Q: The target is small nuclear ribonucleoprotein Sm D2: MTATRNHSQVLINCRNNRKLLARVKAFDRHCNMVLENVKEMWTEKSGKDGKKGVNKDRFISKMFLRGDSVILVLLS

The starting nanobody is: QLQLVESGGGLVQAGGSMRLSCAASRNIAVNFVGWHRQAPGKQRELVAKIFVDVTDYADSVKGRFTISRDNTKNTVYLQMNSLKVEDTAVYYCAAYEYSRRRDYWGQGTQVTVSS

A model of the two together, with the target as the first chain:
């Protein structure tokens, strides 16, 4: 069971510079998806010139993701 | 560039079974991959789609068709059971590529179900 759950988990790079580590629950014919247990990760610029990044994340229990916002998917 | 080659089509009697294969020229483990079909005089329709380990089916084939994949062979399959004459069509494999926001299609394989 645990190994099967690991194969379900994906890392998604989105066009809004967010990365999502999530389990895919469902999708539709337009390649939109419903994701569960999402760790959303991004970097916010900080400092005077915005050259240093601060890593941020948040948890989203369930979300809808439009397929056209996806750049890349990897198995995690 | 991604190439898809379907195989496994042919003539089968109603009630019979057939397995189609879609071999990809590179890894497609994280692509949306679908089987579509087009019967004479009809529009092409989605039959089954797989994304990672999630599958979905057209109502007309639920319980009879199973989509699956073997990532070690870069191949997606369509197992078709309890075939009906109305399943007669050219079957096409398609894989969606996110970076180009387009589907890549195979050439199609003919499935003919005789009564």
């Amino acid at each position: 069971m645990t190994a099967t759950r690991n194969h379900s988990q994906v890392l998604i790079n989105c066009r809004n510079n967010r990365k999502l580590l999530a389990r895919v629950k469902a999708f539709d014919r337009h390649c939109n998806m419903v994701l569960e247990n999402v760790k959303e990760m991004w970097t916010e610029k900080s400092g005077k010139d915005g050259k240093k990044g601060v890593n941020k994340d948040r948890f989203i229990s369930k979300m809808f993701l439009r397929g056209d916002s996806v750049i890349l998917v990897l198995l995690s | 560039q991604l190439q898809l080659v379907e195989s496994g089509g042919g003539l089968v009697q109603a009630g019979g079974s057939m397995r189609l294969s879609c071999a990809a020229s590179r890894n497609i483990a994280v692509n949306f991959v679908g089987w579509h079909r087009q019967a004479p005089g009809k529009q092409r329709e989605l039959v089954a789609k797989i994304f990672v380990d999630v599958t979905d089916y057209a109502d007309s084939v639920k319980g009879r068709f199973t989509i699956s994949r073997d990532n070690t062979k870069n191949t997606v399959y369509l197992q078709m059971n309890s075939l009906k004459v109305e399943d007669t069509a050219v079957y096409y494999c398609a894989a969606y590529e996110y970076s180009r926001r387009r589907d890549y299609w195979g050439q199609g394989t003919q499935v003919t179900v005789s009564s």

A: All structures and binding effects described here are predicted by computation, not measured.

Q: With each chain numbered sequentially, what does p.Val30Ile + p.Asp53Gly in the nanobody do?

A: The modelled interface deteriorates. Val30 in CDR1 lies against target Val73, Leu74 and Leu75, while Asp53 in CDR2 hydrogen-bonds to target Ser8. Glycine has no side chain to make that bond, but the variant cannot be placed reliably, and neither mutation can be blamed alone.

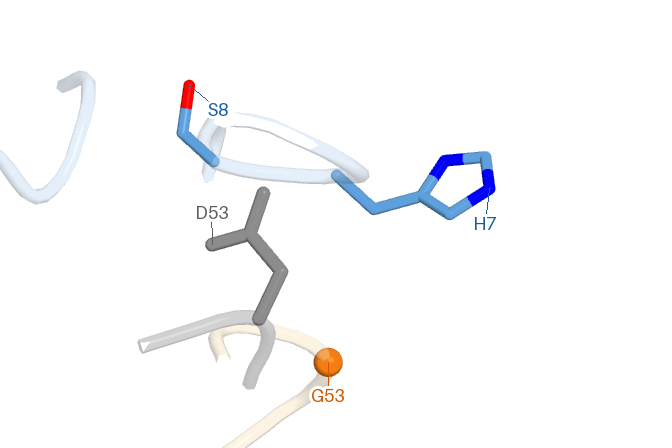
The p.Asp53Gly site beside target His7 and Ser8, with old side chains gray, new ones orange and target residues blue. Here and below, any dashes link polar atoms that lie close in one sampled model; only those that persist from model to model count as bonds in the text.

Q: What about p.Tyr96Gly in CDR3?

A: It makes the modelled interface deteriorate, so the starting design remains the current lead. Tyr96 rests on target Cys31. Glycine removes the ring and may loosen the loop, though its own contacts are uncertain.

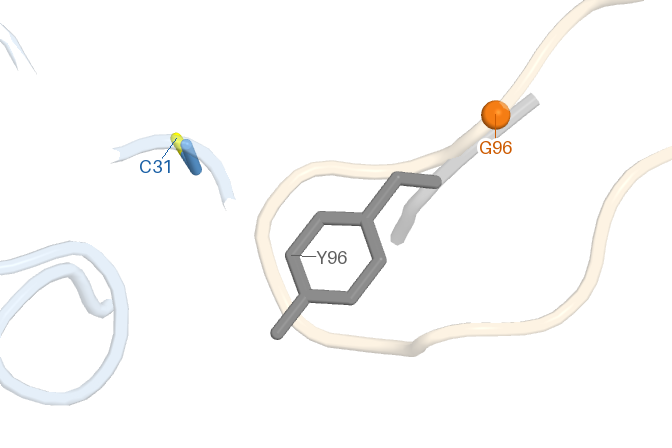
The p.Tyr96Gly site beside target Cys31.

Q: How does p.Phe51Trp in CDR2 fare?

A: The modelled interface deteriorates sharply. Phe51 sits in a hydrophobic patch of target Val24, Phe27, Met33 and Val73. Tryptophan may be too bulky there, but no dependable pose is available to confirm it.

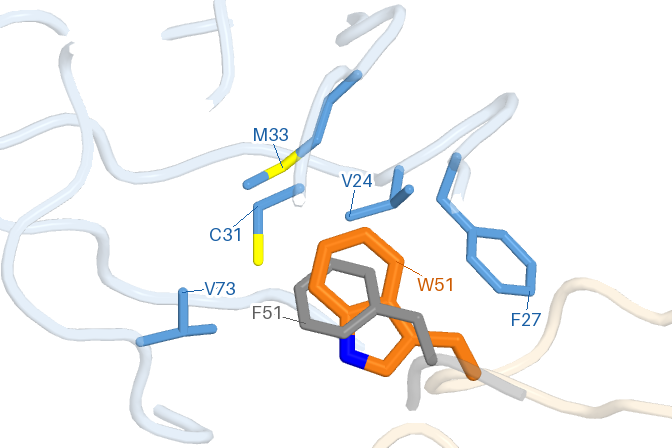
The p.Phe51Trp site among target Val24, Phe27, Met33 and Val73.

Q: And p.Asp56Leu + p.Ser99Ala?

A: The modelled interface improves greatly, and this becomes the current lead. In CDR2, Asp56 touches target Phe27, whereas Leu56 covers both Phe27 and Asp28. Leucine plausibly suits the aromatic ring better and removes a negative charge near an acidic residue. In CDR3, Ser99 only grazes target Arg15 and Ile71, while Ala99 forms a backbone-to-backbone hydrogen bond with Ile71. The mutations arrive together, so their contributions cannot be separated.

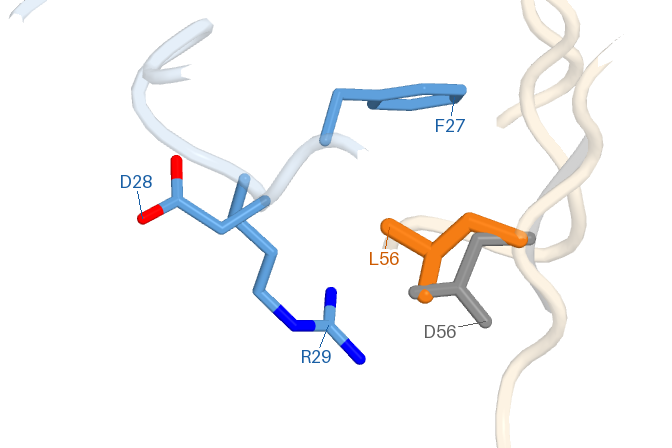
The p.Asp56Leu site beside target Phe27, Asp28 and Arg29.

Q: On that background, what does p.Ile50Phe do?

A: The modelled interface deteriorates markedly. Both residues at this CDR2 position merely brush target Phe27, so the contacts do not explain it. The larger ring might disturb the nanobody's own packing.

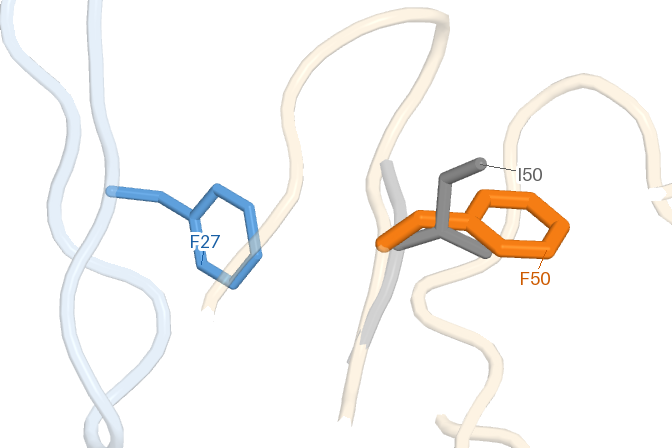
The p.Ile50Phe site near target Phe27.

Q: What happens with p.Phe32Leu in CDR1?

A: This step brings a large deterioration of the modelled interface. Leucine still reaches target Phe27 and Cys31, as phenylalanine does. A broad, flat ring may fit against them in a way a branched chain cannot.

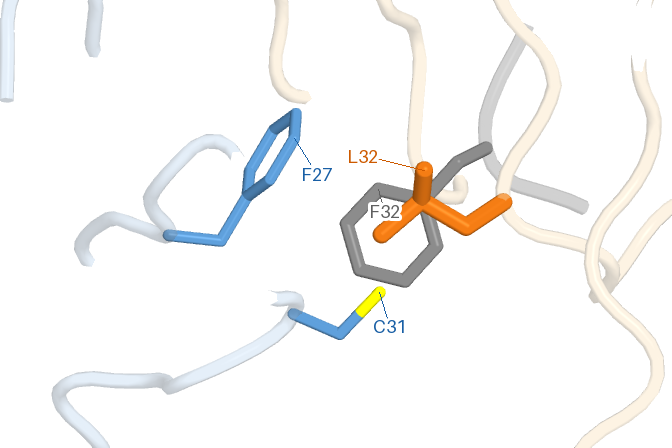
The p.Phe32Leu site with target Phe27 and Cys31.

Q: What about p.Phe32Asn + p.Lys49Glu?

A: The modelled interface deteriorates severely. In the current lead, both Phe32 and CDR2's Lys49 lean on target Phe27. The pair trades a ring for a small polar group and reverses a charge. Either could matter, and the variant has no trustworthy placement.

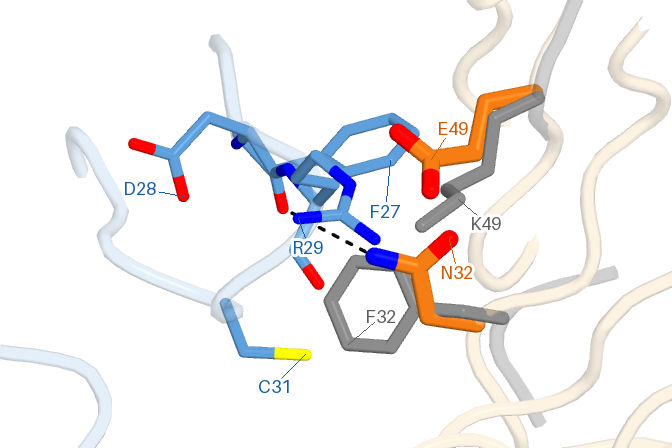
The p.Phe32Asn + p.Lys49Glu sites near target Phe27, Asp28, Arg29 and Cys31.

Q: How does p.Tyr98Leu in CDR3 turn out?

A: The modelled interface is essentially unchanged in quality, and the mutation is not kept. Tyr98 hydrogen-bonds to the backbone of target Cys31 and touches Cys31, Met33, Gly67, Val70 and Val73. Leucine retains only Gly67 and Val70, and binder Phe51 loses target Val73. Shedding these contacts costs little, which suggests tyrosine's hydrogen bond is dispensable.

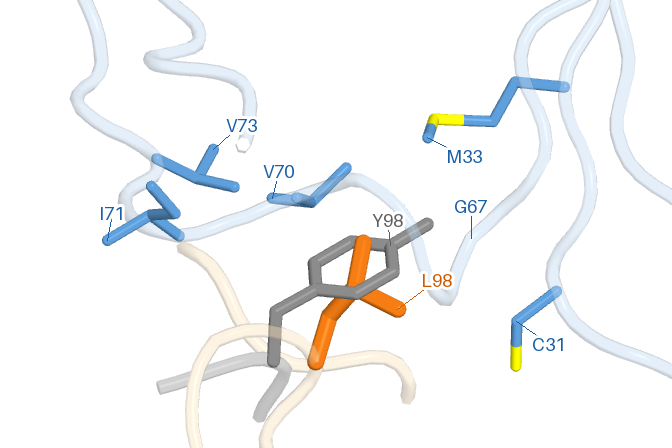
The p.Tyr98Leu site among target Cys31, Met33, Gly67, Val70 and Val73.

Q: And p.Leu56Phe?

A: The modelled interface deteriorates greatly. Leu56 fits against target Phe27 and Asp28, while the phenylalanine variant cannot be positioned with confidence. Both side chains are hydrophobic, so size or shape probably matters too.

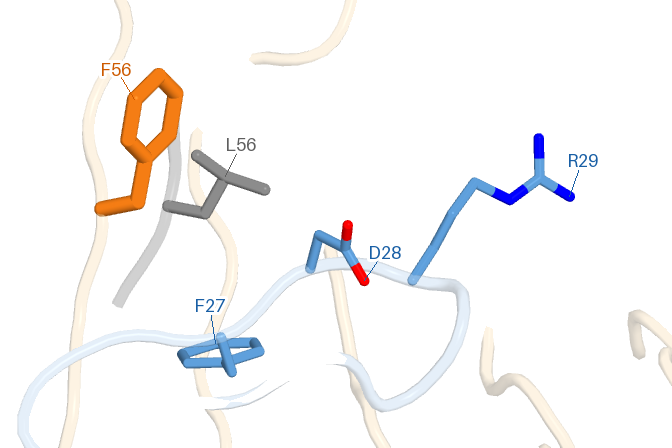
The p.Leu56Phe site beside target Phe27, Asp28 and Arg29.

Q: What does p.Tyr98Phe give?

A: The modelled interface improves, and Phe98 joins Leu56 and Ala99 in the current lead. With the hydroxyl gone, the bond to target Cys31 disappears and the ring lies on target Val70, Ile71 and Val73. The backbones of binder Phe98 and Ala99 now hydrogen-bond to target Arg15, and binder Arg101 bonds to the backbone of target Asp68. A wholly nonpolar ring may suit this greasy surface and let CDR3 settle better.

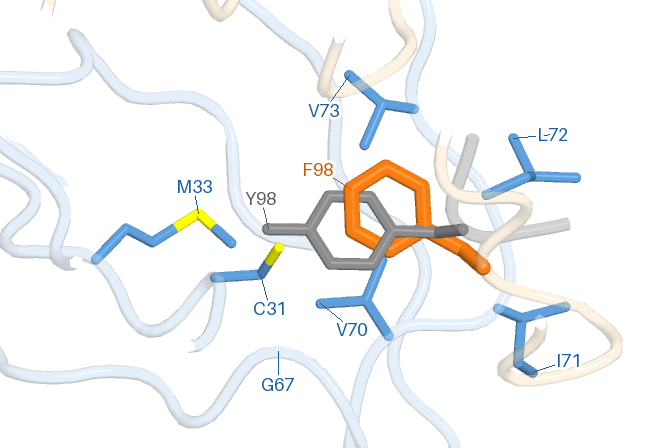
The p.Tyr98Phe site among target Cys31, Met33, Val70, Ile71 and Val73.

Q: What does p.Lys49Glu do by itself?

A: It causes the modelled interface to deteriorate sharply. Lys49 lies along target Phe27 and hydrogen-bonds to the backbone of target Arg29. Glutamate keeps the first contact but loses the bond, as expected of a group that cannot donate to a carbonyl. Binder Leu46 and Leu56 also lose target Arg29 and Asp28, respectively, and new CDR3 contacts do not compensate. Repulsion from Asp28 may contribute.

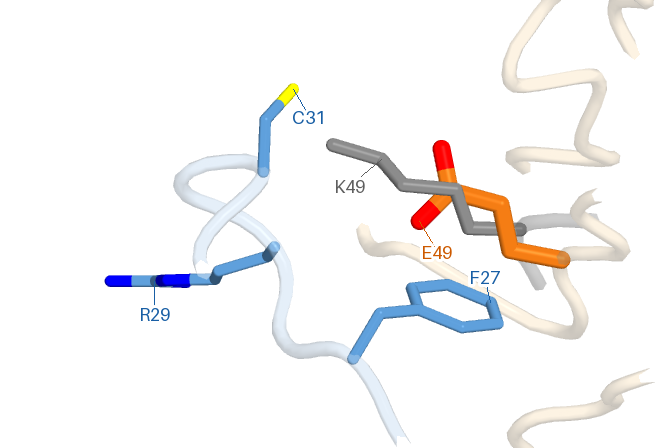
The p.Lys49Glu site near target Phe27, Arg29 and Cys31.

Q: How about p.Val30Ala + p.Phe32His?

A: With this CDR1 pair, the modelled interface deteriorates. Ala30 keeps target Val73 but no longer reaches Leu74 or Leu75. His32 keeps target Phe27 and Cys31 but loses Met33, which Phe32 touches in the current lead. Thinner hydrophobic coverage by CDR1 is a likely cause, despite gains elsewhere, though neither mutation is isolated.

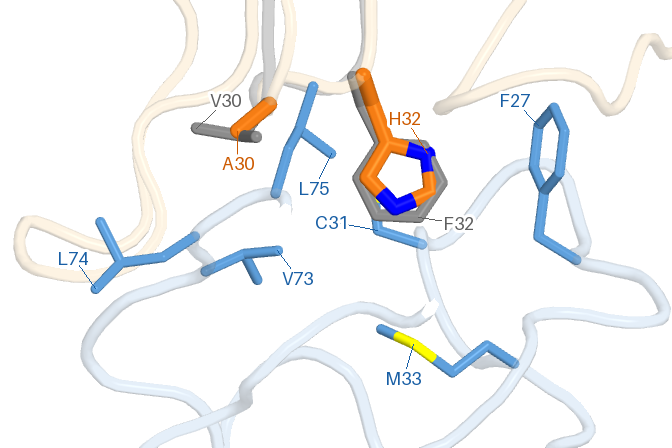
The p.Val30Ala + p.Phe32His sites with target Phe27, Cys31, Met33, Val73, Leu74 and Leu75.

Q: What follows from p.Val54Glu in CDR2?

A: The modelled interface deteriorates badly. Val54 nestles against target Val24 and Phe27. Burying a charge there would probably be costly, although the variant's pose is too uncertain to show its contacts.

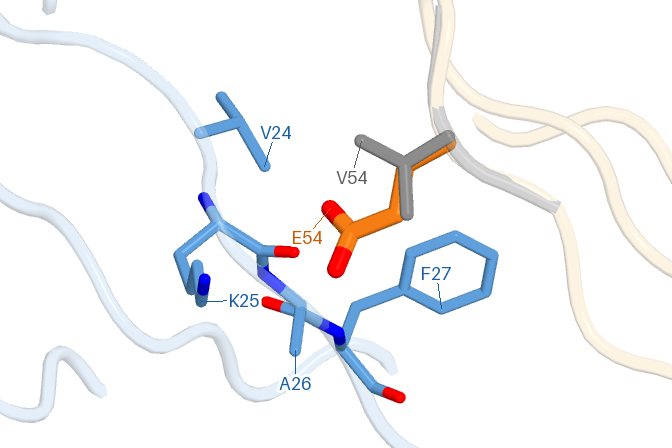
The p.Val54Glu variant laid onto the current lead's pose, near target Val24 through Phe27.

Q: And p.Tyr96Arg?

A: Here the modelled interface deteriorates. Tyrosine sits against target Cys31, which arginine hardly reaches. Together with the glycine result, this suggests the ring provides useful packing or supports CDR3.

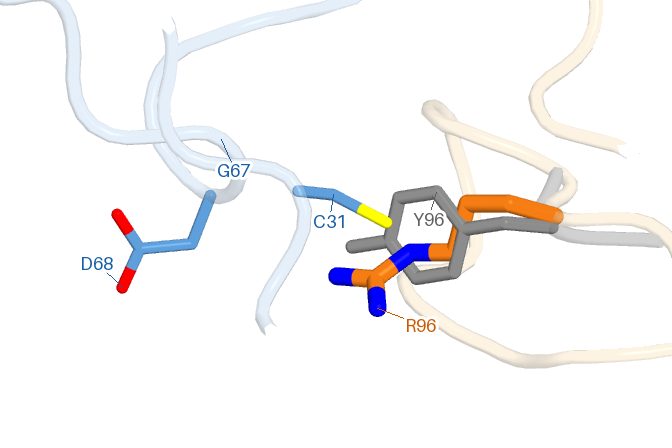
The p.Tyr96Arg site near target Cys31, Gly67 and Asp68.

Q: What is the effect of p.Val54Gly?

A: The modelled interface deteriorates steeply. Valine's contacts with target Val24 and Phe27 vanish, and glycine only skims target Thr4 and Arg5. The different neighbours suggest that the nanobody shifts without this hydrophobic anchor.

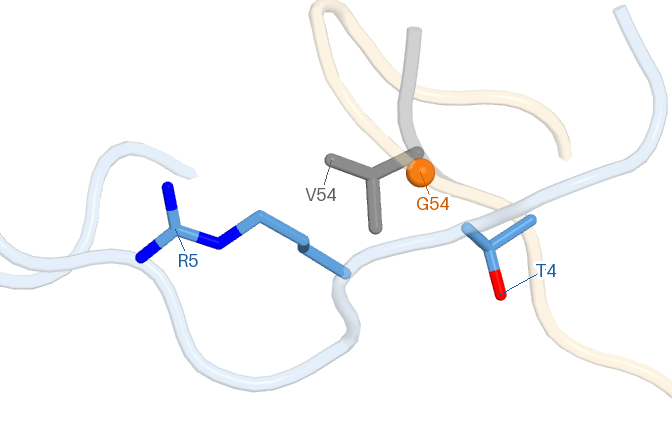
The p.Val54Gly site near target Thr4 and Arg5, with the old binder laid onto the new pose.

Q: What about p.Val54Trp?

A: A large deterioration of the modelled interface follows. Tryptophan keeps target Val24 and Phe27, adds Asn6 and hydrogen-bonds to the Val24 backbone. Elsewhere, binder Val52 gains target Leu75 while binder Val30 loses target Leu74. These contacts do not account for the drop, though the bulk may strain the fit.

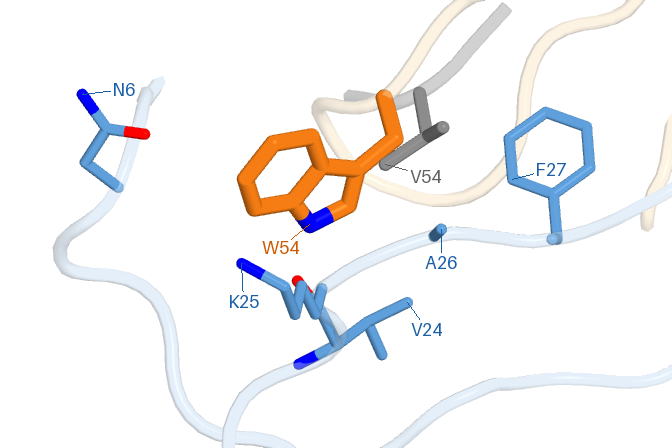
The p.Val54Trp site with target Asn6 and Val24 through Phe27.

Q: How does p.Phe51Glu fare?

A: The modelled interface deteriorates severely. A carboxylate replaces the ring that covers target Val24, Phe27, Met33 and Val73, and no reliable arrangement emerges. Charge is presumably a poor match for that nonpolar patch.

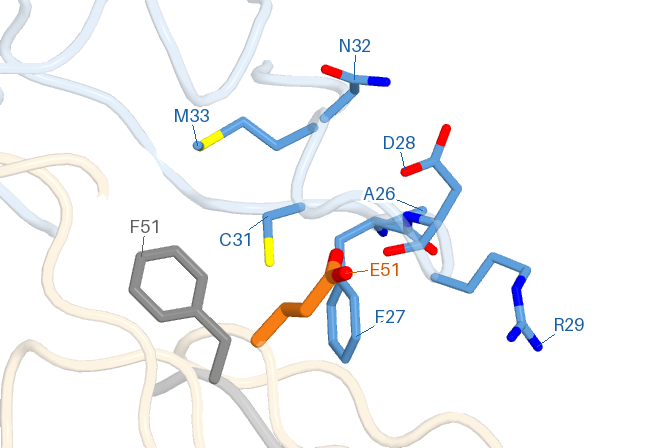
The p.Phe51Glu variant laid onto the current lead's pose, near target Phe27, Asp28, Cys31 and Met33.

Q: And p.Phe51Trp + p.Arg101Tyr?

A: At this step the modelled interface deteriorates greatly. Trp51 touches the same four target residues as Phe51. In CDR3, Tyr101 replaces a like-charge approach to target Arg15 with a hydrogen bond and still bonds to the backbone of target Asp68, but binder Ala99 loses its bond to Arg15. Tryptophan is the likelier cause, given its effect alone on the starting design; what Tyr101 does by itself is unknown.

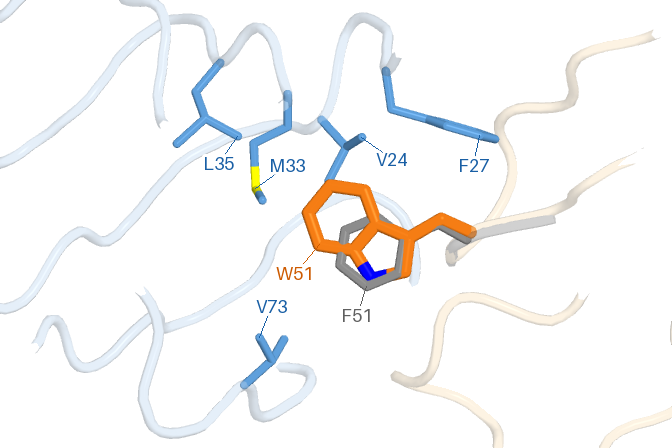
The p.Phe51Trp site among target Val24, Phe27, Met33, Leu35 and Val73.

Q: What does p.Phe32Ile do?

A: The modelled interface deteriorates markedly. Isoleucine keeps target Phe27 and Cys31 but loses Met33, which binder Phe98 picks up. Hydrogen bonds also disappear between binder Lys49 and target Arg29, and from binder Phe98 and Ala99 to target Arg15. As with leucine, a branched chain seems unable to stand in for the ring.

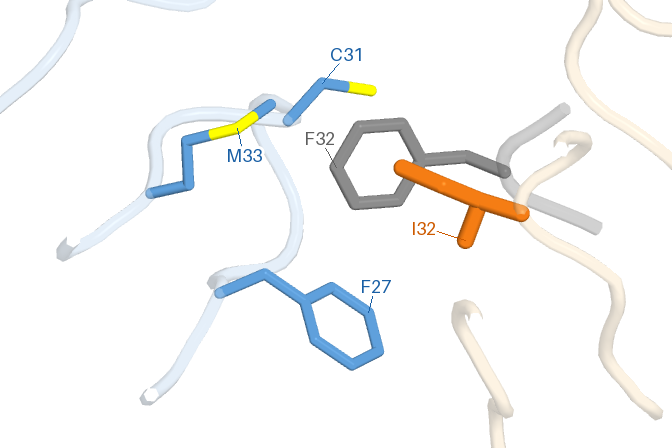
The p.Phe32Ile site with target Phe27, Cys31 and Met33.

Q: Which design comes out best overall?

A: It is p.Asp56Leu + p.Tyr98Phe + p.Ser99Ala, whose modelled interface is confidently predicted and greatly improved over the start: QLQLVESGGGLVQAGGSMRLSCAASRNIAVNFVGWHRQAPGKQRELVAKIFVDVTLYADSVKGRFTISRDNTKNTVYLQMNSLKVEDTAVYYCAAYEFARRRDYWGQGTQVTVSS

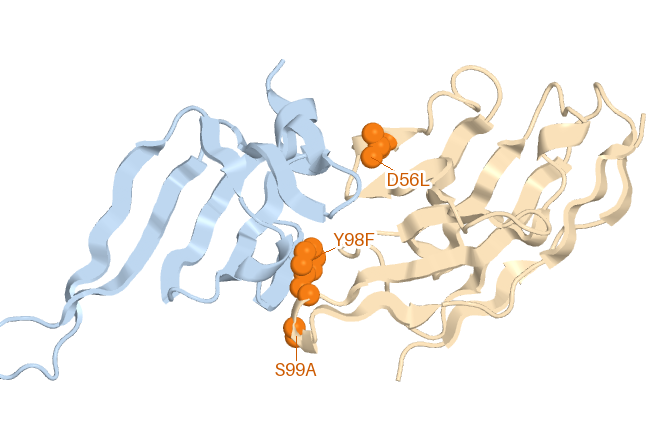
The whole final complex, with the target pale blue, the binder pale orange and side chains that differ from the start as orange spheres.

Q: What does this target want from a binder?

A: The predictions favor closely sized hydrophobic side chains around target Phe27 and its neighbours Val24, Cys31 and Met33. On the binder, that means phenylalanine at 32 and 51, compact valine at 54, leucine at 56 and the ring of Tyr96, with Lys49 bonding to the backbone of target Arg29.

Along target Val70 to Leu75, they favor nonpolar cover from binder Val30 and Phe98, and a CDR3 backbone that hydrogen-bonds to target Ile71 and Arg15. Binder Ala99 takes part in those bonds, though its benefit is seen only together with Leu56.

They disfavor glutamate at binder positions 49, 51 and 54, larger rings at 50, 51, 54 and 56, branched chains at 32, and glycine at 54 or 96. Extra contacts alone do not ensure better predicted binding, as Trp54 shows; the fit of each side chain appears to matter more.